# Minibinder edits against a SnoaL-like protein from Atheliaceae

Target, a SnoaL-like domain-containing protein (possibly a single domain of it): MYSPTVRTRLELANAWMGTFNHWDLSGMLSYMTEAQDFLYSYMPASLGMAPKSRREFLHYSTFMKNVIPNLEISVISVYDSASSMGPVVAHVEGRAISTRTGALFYQEYMMLIYIRSERGQLKIHRVDEFADTRFVHEYFTAEKQHGRRAMATPVCSKL

Starting binder, 75 residues: MTEEERARYDRAYRSFLRFQKRLLKEAKDDPEKAQIVRDFIREGRRQYDYGGNPDSLSFLKMQIEDLLPDVVYRQ

Structure prediction before any mutation:
Amino acid sequence: MYSPTVRTRLELANAWMGTFNHWDLSGMLSYMTEAQDFLYSYMPASLGMAPKSRREFLHYSTFMKNVIPNLEISVISVYDSASSMGPVVAHVEGRAISTRTGALFYQEYMMLIYIRSERGQLKIHRVDEFADTRFVHEYFTAEKQHGRRAMATPVCSKL
Amino acid sequence: MTEEERARYDRAYRSFLRFQKRLLKEAKDDPEKAQIVRDFIREGRRQYDYGGNPDSLSFLKMQIEDLLPDVVYRQ
Repeated sequence: MYSPTVRTRLELANAWMGTFNHWDLSGMLSYMTEAQDFLYSYMPASLGMAPKSRREFLHYSTFMKNVIPNLEISVISVYDSASSMGPVVAHVEGRAISTRTGALFYQEYMMLIYIRSERGQLKIHRVDEFADTRFVHEYFTAEKQHGRRAMATPVCSKL
Repeated sequence: MTEEERARYDRAYRSFLRFQKRLLKEAKDDPEKAQIVRDFIREGRRQYDYGGNPDSLSFLKMQIEDLLPDVVYRQ
């Protein structure tokens, strides 16, 4: 898998977010550090979901590719931090139709994307995904009551 | 969590342990699938130790059911 060289924090964040539109899992992972300290967290913390490692995130993303292969991600706005230690912050929306239920997916997210240099390349090493908790809760509740997949799972995901 | 929520979570994890034992048995002859099962087991324990969401183990089950249906549903 070949990924274009990205030179700036904003280029990296936009490229990474763009990989969700075609579920380019190899490209997606290529922007993310392979170090053991990579974390993908689902926010707010009240969701109670443990952060995922790089490999756990790959498993989850593979599942989501099967559930909403037609996902469309739009970046509404993106902001860089004055400090390289701060995140790139993105306001994102996602739209899809669930293959499990036919239900419309629509969520807005705030993504905090933390970046560092590794061997001369910028890599994402931490992501905090703030999801639409009302949407997430409603889909989980329906799932438990009826045994149906009304949404992409789990729920703690952007989807 | 309340005591009642913790008890439900503990019961869910005991069910998850029985499920994971079956998955290891059914995947033993396929190294790639066995590794995915081991990753799933490790994540389930870590999520249980993290706490905070009694439904989280059901969500992990849904992921492995989709990724390895032939292992999960072997009769």

The site on the target comprised a loop around Gly48 to Lys52, the following helix from Arg55 to Val67, and a helical patch around Phe140 to Lys144. Helix 2 of the starting binder lay along the loop and the beginning of that helix, while binder helix 3 reached target Phe63 and the patch. All structures and binding effects here came from computation rather than measurement. Each mutant was built on, and compared with, the best design so far, called the incumbent.

## Helices 2 and 3 across the site

Were the binder to take on E43W, Y50L and Q63W, the predicted result would be a large loss of binding. Binder Glu43 had formed a salt bridge with target Lys52, Tyr50 had covered target Gly48 to Pro51, and Gln63 had rested against target Tyr60 and Phe63. Two bulky indoles and the loss of a flat ring may have spoiled the fit, but the mutant could not be placed reliably, so its contacts were unknown.

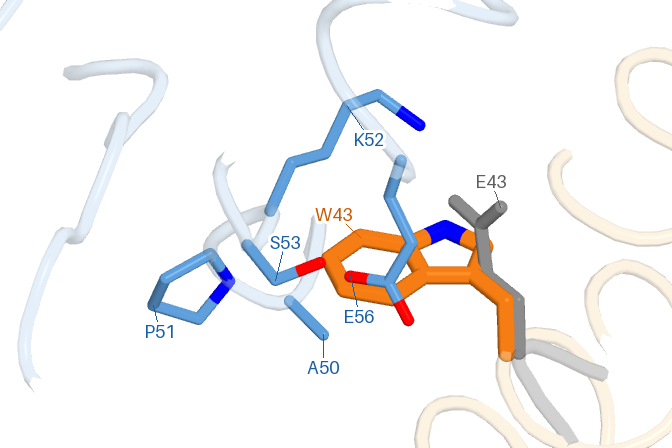
E43W overlaid on the earlier pose near target Lys52 and Glu56, with the old side chain gray, the new one orange and target residues blue. Here and below, any dashes link polar atoms that lie close in one sampled model; the text counts only contacts that most of the models share.

Against the incumbent, E43R with M62A was computed to be far worse. No dependable pose emerged. Arginine put a positive charge where the binder had paired with target Lys52, and alanine removed most of the side chain that had met target Glu143. Either edit could have been responsible.

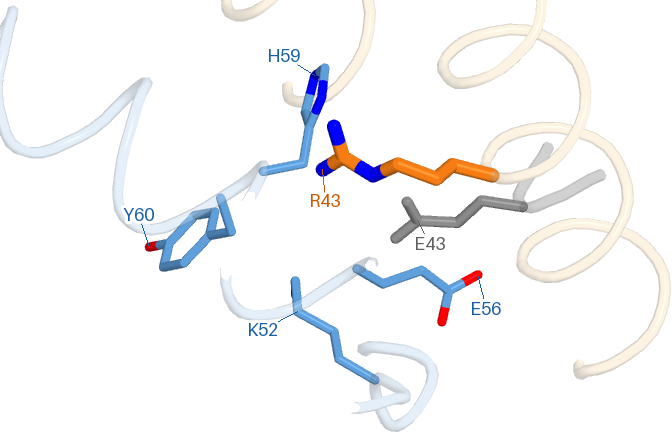
E43R beside target Lys52, Glu56, His59 and Tyr60.

The expectation for E43K, Y50M and N53V was much weaker binding. Besides reversing the charge facing target Lys52, this mutant altered two residues holding the target loop: binder Tyr50, and Asn53, which had hydrogen-bonded to the backbone of target Leu47. Valine has no polar side chain to offer a backbone, although the modelled complex was too uncertain to confirm a cause.

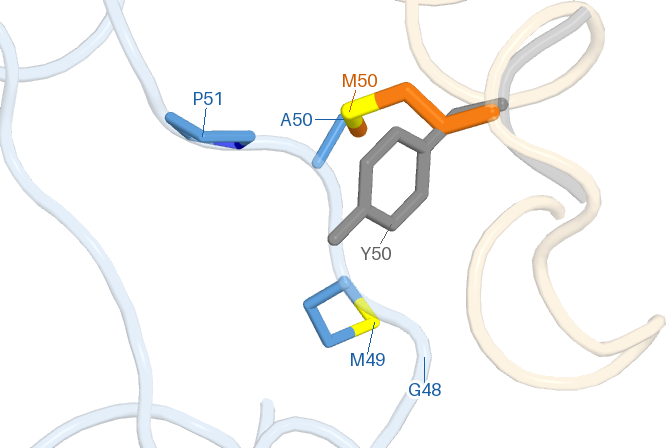
Y50M overlaid on the earlier pose, with target Gly48 to Pro51.

For the Q35E, D39Q and M62S mutant, the interface was predicted to bind far worse. Binder Gln35 had only grazed target Arg55, whereas Asp39 had formed a salt bridge with it and a hydrogen bond with target His59. Glutamine gave up that charge, and serine offered less surface than methionine to target Glu143. With no trustworthy pose, both remained possible explanations.

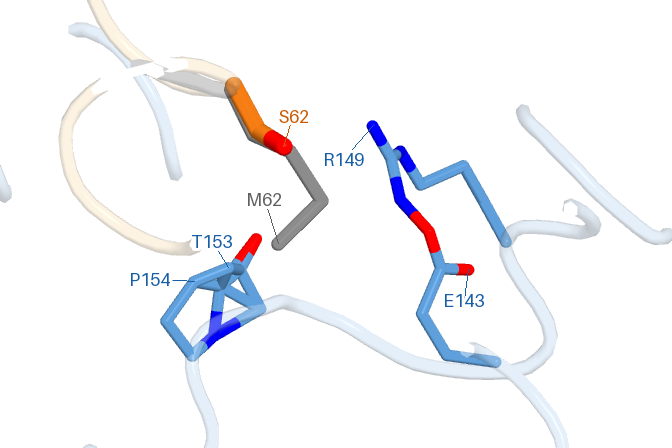
M62S overlaid on the earlier pose, near target Glu143, Arg149 and Pro154.

Taking on Q35N, E43N and Q63H was also predicted to cost a great deal of binding. All the replacements were polar, but they removed the charge opposite target Lys52 and set a rigid ring where binder Gln63 had met target Tyr60 and Phe63. The new contacts could not be resolved, and the starting design remained the incumbent.

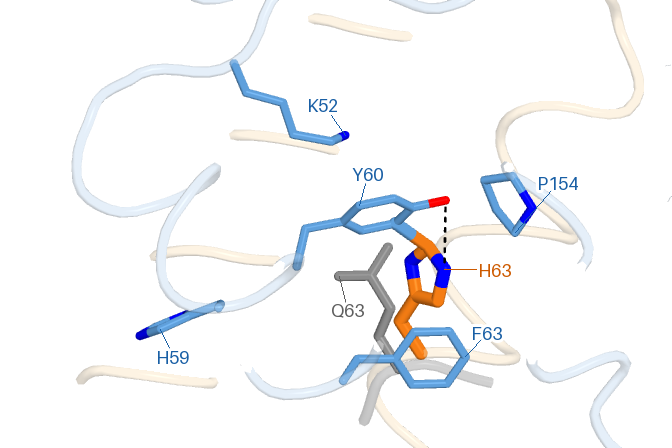
Q63H among target His59, Tyr60 and Phe63.

## The target's tail and the neighbouring contacts

Compared with the incumbent, R14A, S56E and K61M gave better predicted binding. Binder Lys61 had made no lasting contact, but Met61 lay against Leu159 at the target's C-terminus, a plausible hydrophobic gain. Binder Glu56 touched target Met49 as serine had, and position 14 stayed out of contact. Binder Ser15 gained a hydrogen bond to the backbone of target Lys158, while Asn53 exchanged its bond to target Leu47 for a backbone-to-backbone bond with Gly48. No edit could be credited alone, and all three were carried forward.

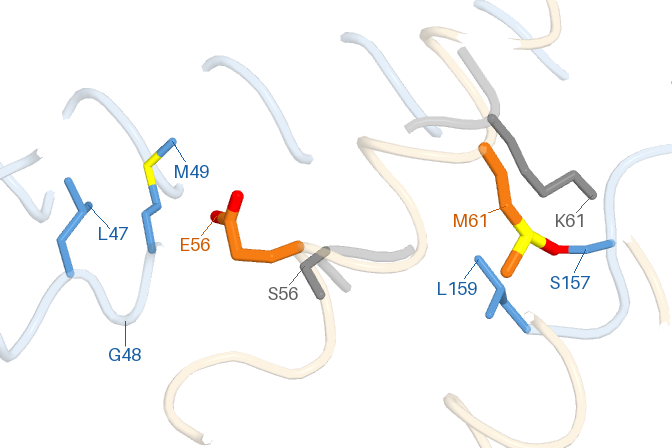
S56E and K61M with target Met49 and Leu159.

N53Q with F59L was expected to weaken binding. Binder Gln53 lost the hold that asparagine had on target Gly48, and Leu59 settled on target Tyr60 and Phe63, whereas phenylalanine had met Phe140 and Lys144. The salt bridge from binder Asp55 to target Lys144 disappeared too, as did the new contacts with the target's tail, suggesting a broader shift in seating.

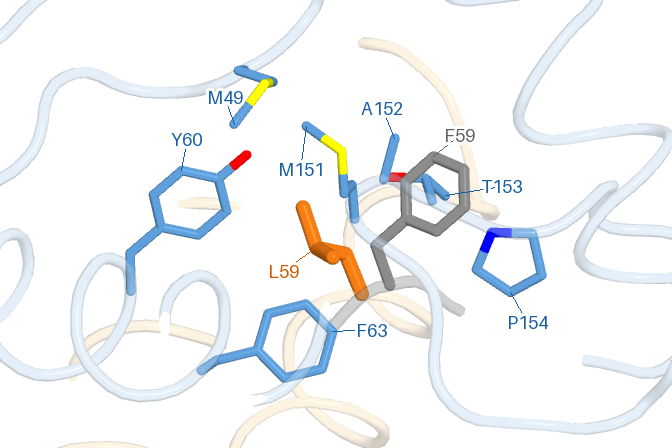
F59L near target Met49, Tyr60 and Phe63.

The R18N, D55N and M62S mutant was modelled as binding far worse, with no reliable placement. Binder Arg18 had merely brushed target Lys158. The other edits neutralised the partner of target Lys144 and shortened a methionine that spanned target Phe63, Glu143 and Lys144, so helix 3 may have lost both charge pairing and packing.

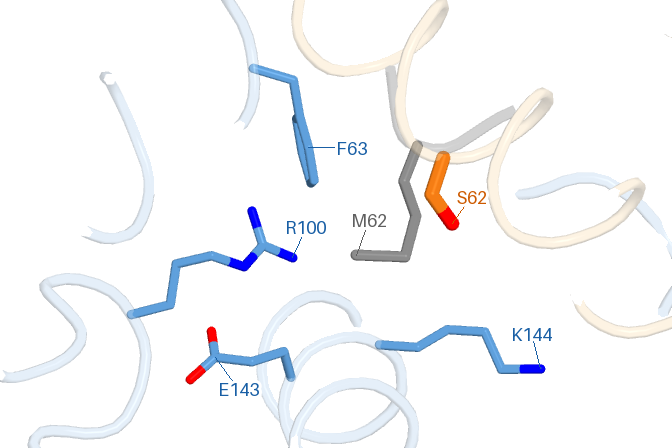
M62S overlaid on the earlier pose, with target Phe63, Arg100, Glu143 and Lys144.

Were S15T, F40K and Y50F introduced, the computed result would be a steep loss of binding. Binder Phe40 had leaned on target His59, where a flexible, charged lysine was probably a poor substitute. The other edits were subtler, adding a methyl near the backbone of target Lys158 and removing a hydroxyl over the target loop. No credible pose was available to distinguish their effects.

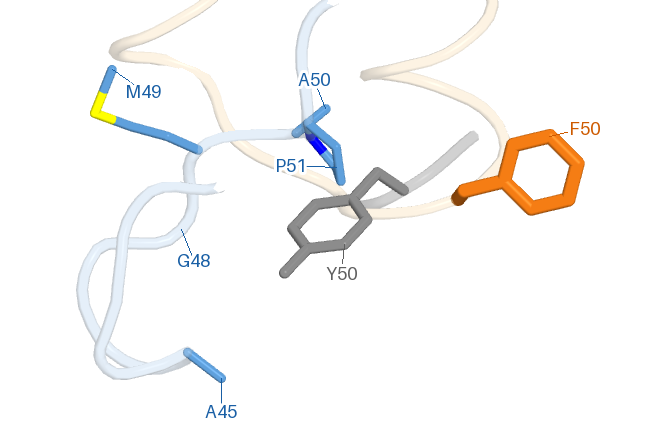
Y50F overlaid on the earlier pose, beside target Ala45 and Gly48 to Pro51.

Relative to the incumbent, A12E, E56Y and L67I were predicted to be worse. Binder Tyr56 spread beyond target Met49 to Leu47, Gly48 and Phe140, while Ile67 kept target His59 but lost Thr62. Binder position 12 remained marginal. Elsewhere, binder Arg8 approached the like-charged target Lys144, Ser15 lost its hydrogen bond, and Asn53 stopped packing against target Gly48. Those costs may have outweighed the tyrosine's wider footprint.

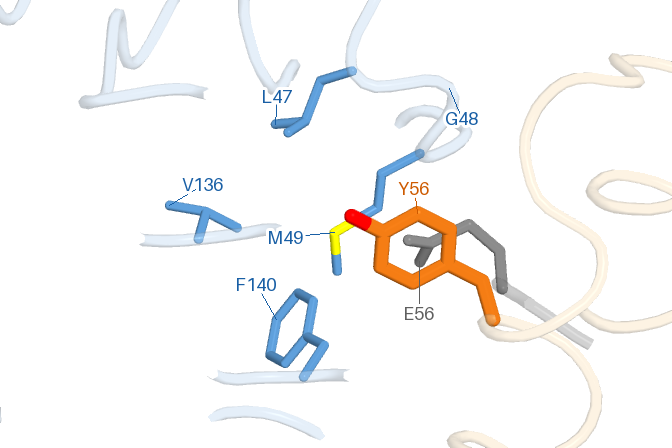
E56Y with target Leu47, Gly48, Met49 and Phe140.

The prediction was that Y50V, M62V and Y73R would weaken binding greatly. Short, branched valines replaced the binder side chains that covered the target loop and the surface around target Phe63 and Glu143, and arginine replaced a ring resting on target Pro154. Valine's limited reach and low helix propensity were plausible causes, though the binding geometry was left undetermined.

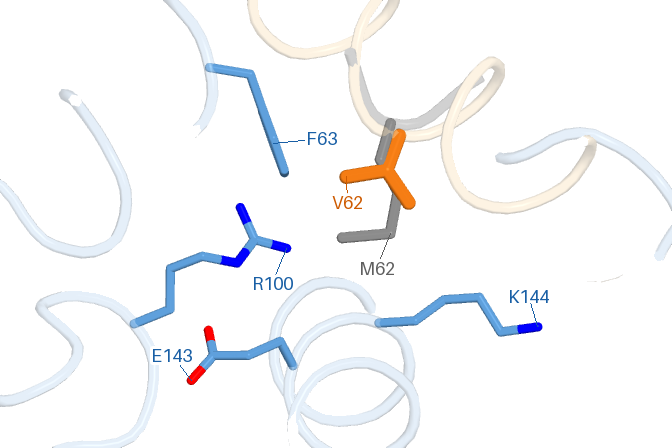
M62V overlaid on the earlier pose, facing target Phe63, Arg100, Glu143 and Lys144.

For D39H, F40E and Q63L, the interface was computed to be far weaker and had no well-defined arrangement. Binder Asp39 and Phe40 had both pressed on target His59, with the aspartate also pairing with target Arg55. The mutant replaced that acid and that phenyl ring together, so the effect of leucine beside target Tyr60 and Phe63 could not be judged separately.

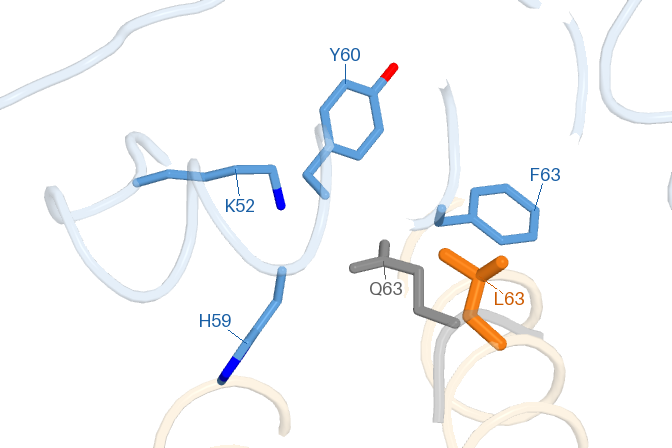
Q63L overlaid on the earlier pose, near target His59, Tyr60 and Phe63.

Adopting A12R, R18M and F19Y brought a predicted loss of binding. Binder Phe19 had rested on target Ser157, while Ala12 and Arg18 had skimmed target Leu159 and Lys158. None of the replacements kept a steady contact. Binder Ser15 and Met61 also let go of the tail, and Phe59 left target Lys144, so edits on helix 1 appeared to disturb helix 3 as well.

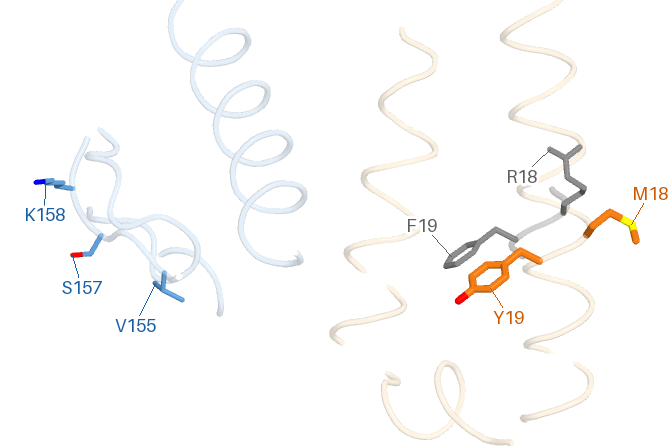
F19Y and R18M with target Val155, Ser157 and Lys158.

Set against the incumbent, R46E, M61I and V72L were far worse in predicted binding. Binder Arg46 had formed a salt bridge with target Glu56 and a hydrogen bond with the backbone of target Pro51. Glutamate lost both and placed two negative charges together. Repulsion was a likely contributor, although binder Ile61 and Leu72 also lost touch with target Leu159 and Val155, respectively.

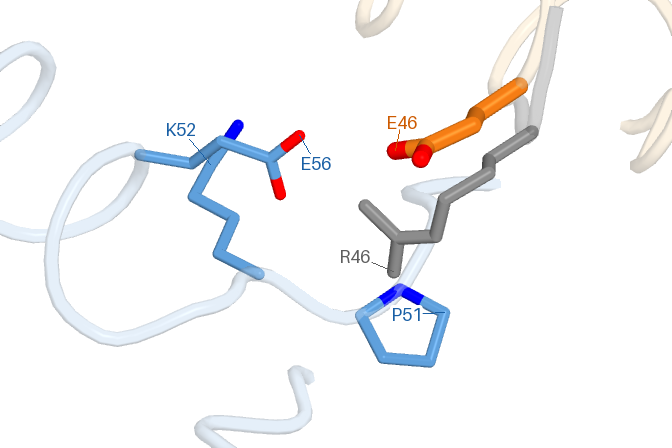
R46E facing target Pro51, Lys52 and Glu56.

## Helix 3 around target Phe63 and Lys144

M62F with D66N was expected to strengthen binding. Binder Phe62 retained methionine's contacts with target Phe63, Glu143 and Lys144 and also reached Arg100, perhaps because a broad ring suited the aromatic and long aliphatic side chains there. Binder Asn66 preserved the hydrogen bond to target Asn66. Binder Ile36 and Asp39 gained contacts with target His59, and Leu67 with target Phe63, although the binder's Ser15 hydrogen bond and Asp55 salt bridge were lost. Both edits entered the incumbent, their contributions unseparated.

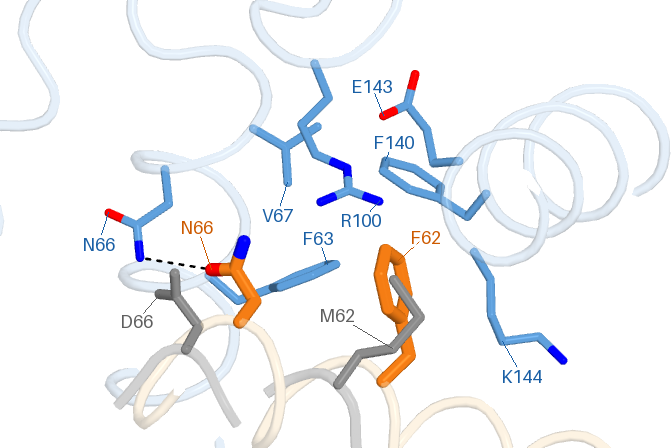
M62F and D66N among target Phe63, Asn66, Arg100, Glu143 and Lys144.

The N53P and L67I mutant was predicted to bind about as well as the incumbent. Binder Pro53 still lay against target Gly48 but lacked the backbone hydrogen bond, while Ile67 added target His59 to leucine's contacts with Thr62 and Phe63. The effects may have cancelled or simply been small. The incumbent was retained.

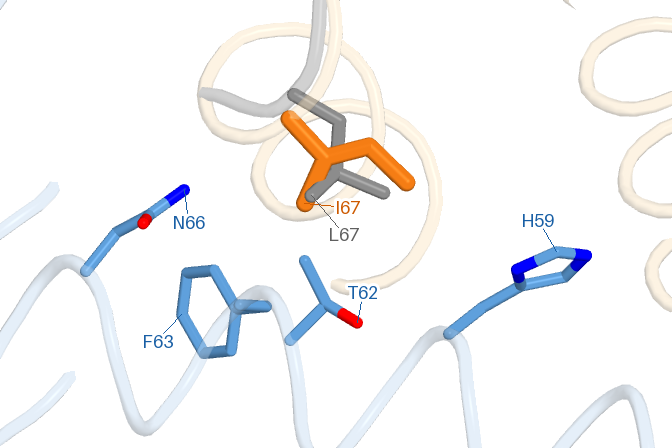
L67I beside target His59, Thr62, Phe63 and Asn66.

When the binder took on E43A, S58D and L67I, the result was an improvement in predicted binding. Binder Ser58 had scarcely reached target Lys144, whereas Asp58 formed salt bridges with both Lys144 and Arg148, matching an acid to a basic patch. Binder Ala43 gave up the bridge to target Lys52 but still touched target Glu56, now without a like charge. Binder Ile67 again added target His59. Its presence in the preceding neutral mutant pointed toward the other edits, without proving their role. All three were carried forward.

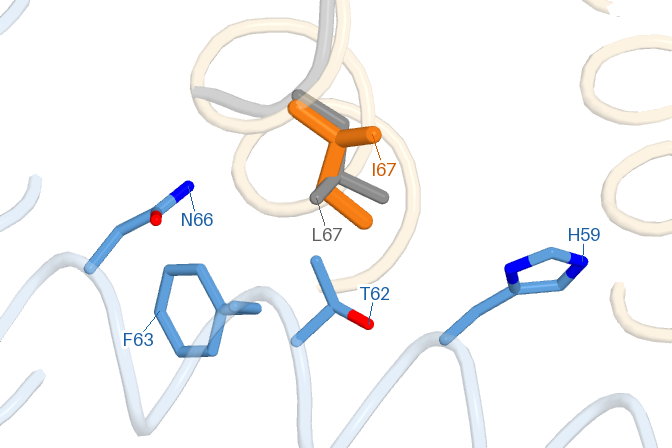
L67I with target His59, Thr62, Phe63 and Asn66.

Against this incumbent, R42Q with F59M was computed to be roughly equivalent. Binder position 42 only grazed target Glu56 with either side chain. Binder Met59 kept target Phe140 and traded Tyr60 and Phe63 for Lys144, suggesting that a flexible hydrophobic residue could stand in for the ring. Neither edit was kept.

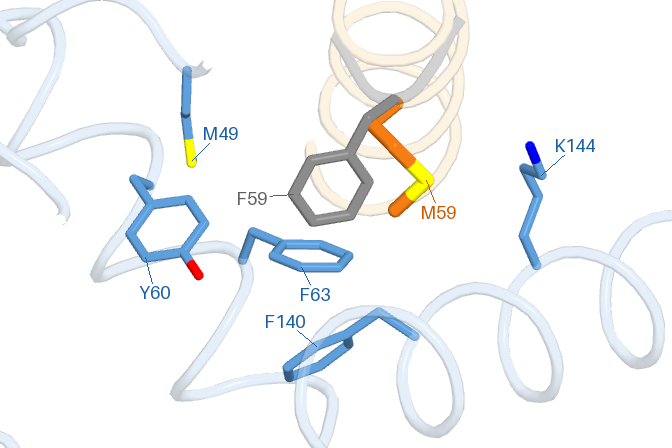
F59M among target Tyr60, Phe63, Phe140 and Lys144.

## The whole interface

The best design carried R14A, E43A, S56E, S58D, K61M, M62F, D66N and L67I. It was predicted to bind far better than the starting design, with a confidently modelled interface.

Final binder: MTEEERARYDRAYASFLRFQKRLLKEAKDDPEKAQIVRDFIRAGRRQYDYGGNPDELDFLMFQIENILPDVVYRQ

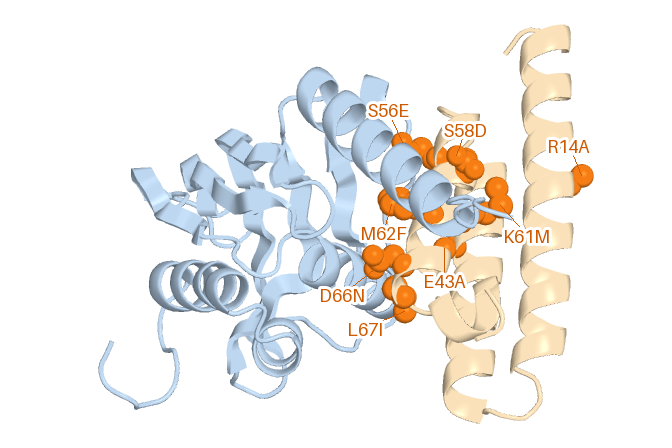
The final complex, with the target pale blue, the binder pale orange and side chains that differ from the start as orange spheres.

On binder helix 2, the predictions favored an acid at 39 for target Arg55, an aromatic ring at 40 for target His59, and arginine at 46 for target Glu56. Binder Gln47 supplied hydrogen bonds to the backbone of the target loop, and Tyr50 covered it. At binder position 43, alanine was accepted, while tryptophan, arginine, lysine and asparagine appeared only in much poorer mutants. The salt bridge to target Lys52 was therefore dispensable, and a small, neutral side chain looked suitable.

On binder helix 3, they favored an acid at 58 facing target Lys144 and Arg148, phenylalanine or methionine at 59 against target Phe140, and a large hydrophobic residue at 62. Binder Gln63, a hydrogen-bonding side chain at 66, and isoleucine or leucine at 67 completed the surface around target Phe63. Contacts with the target's last few residues did not persist in the final design.

The predictions argued against placing an acid at binder position 46, shrinking 62, or replacing Asp39, Phe40, Tyr50 or Gln63 with the residues tried. Every mutant combined edits, so these preferences were inferred from combinations rather than established for single positions.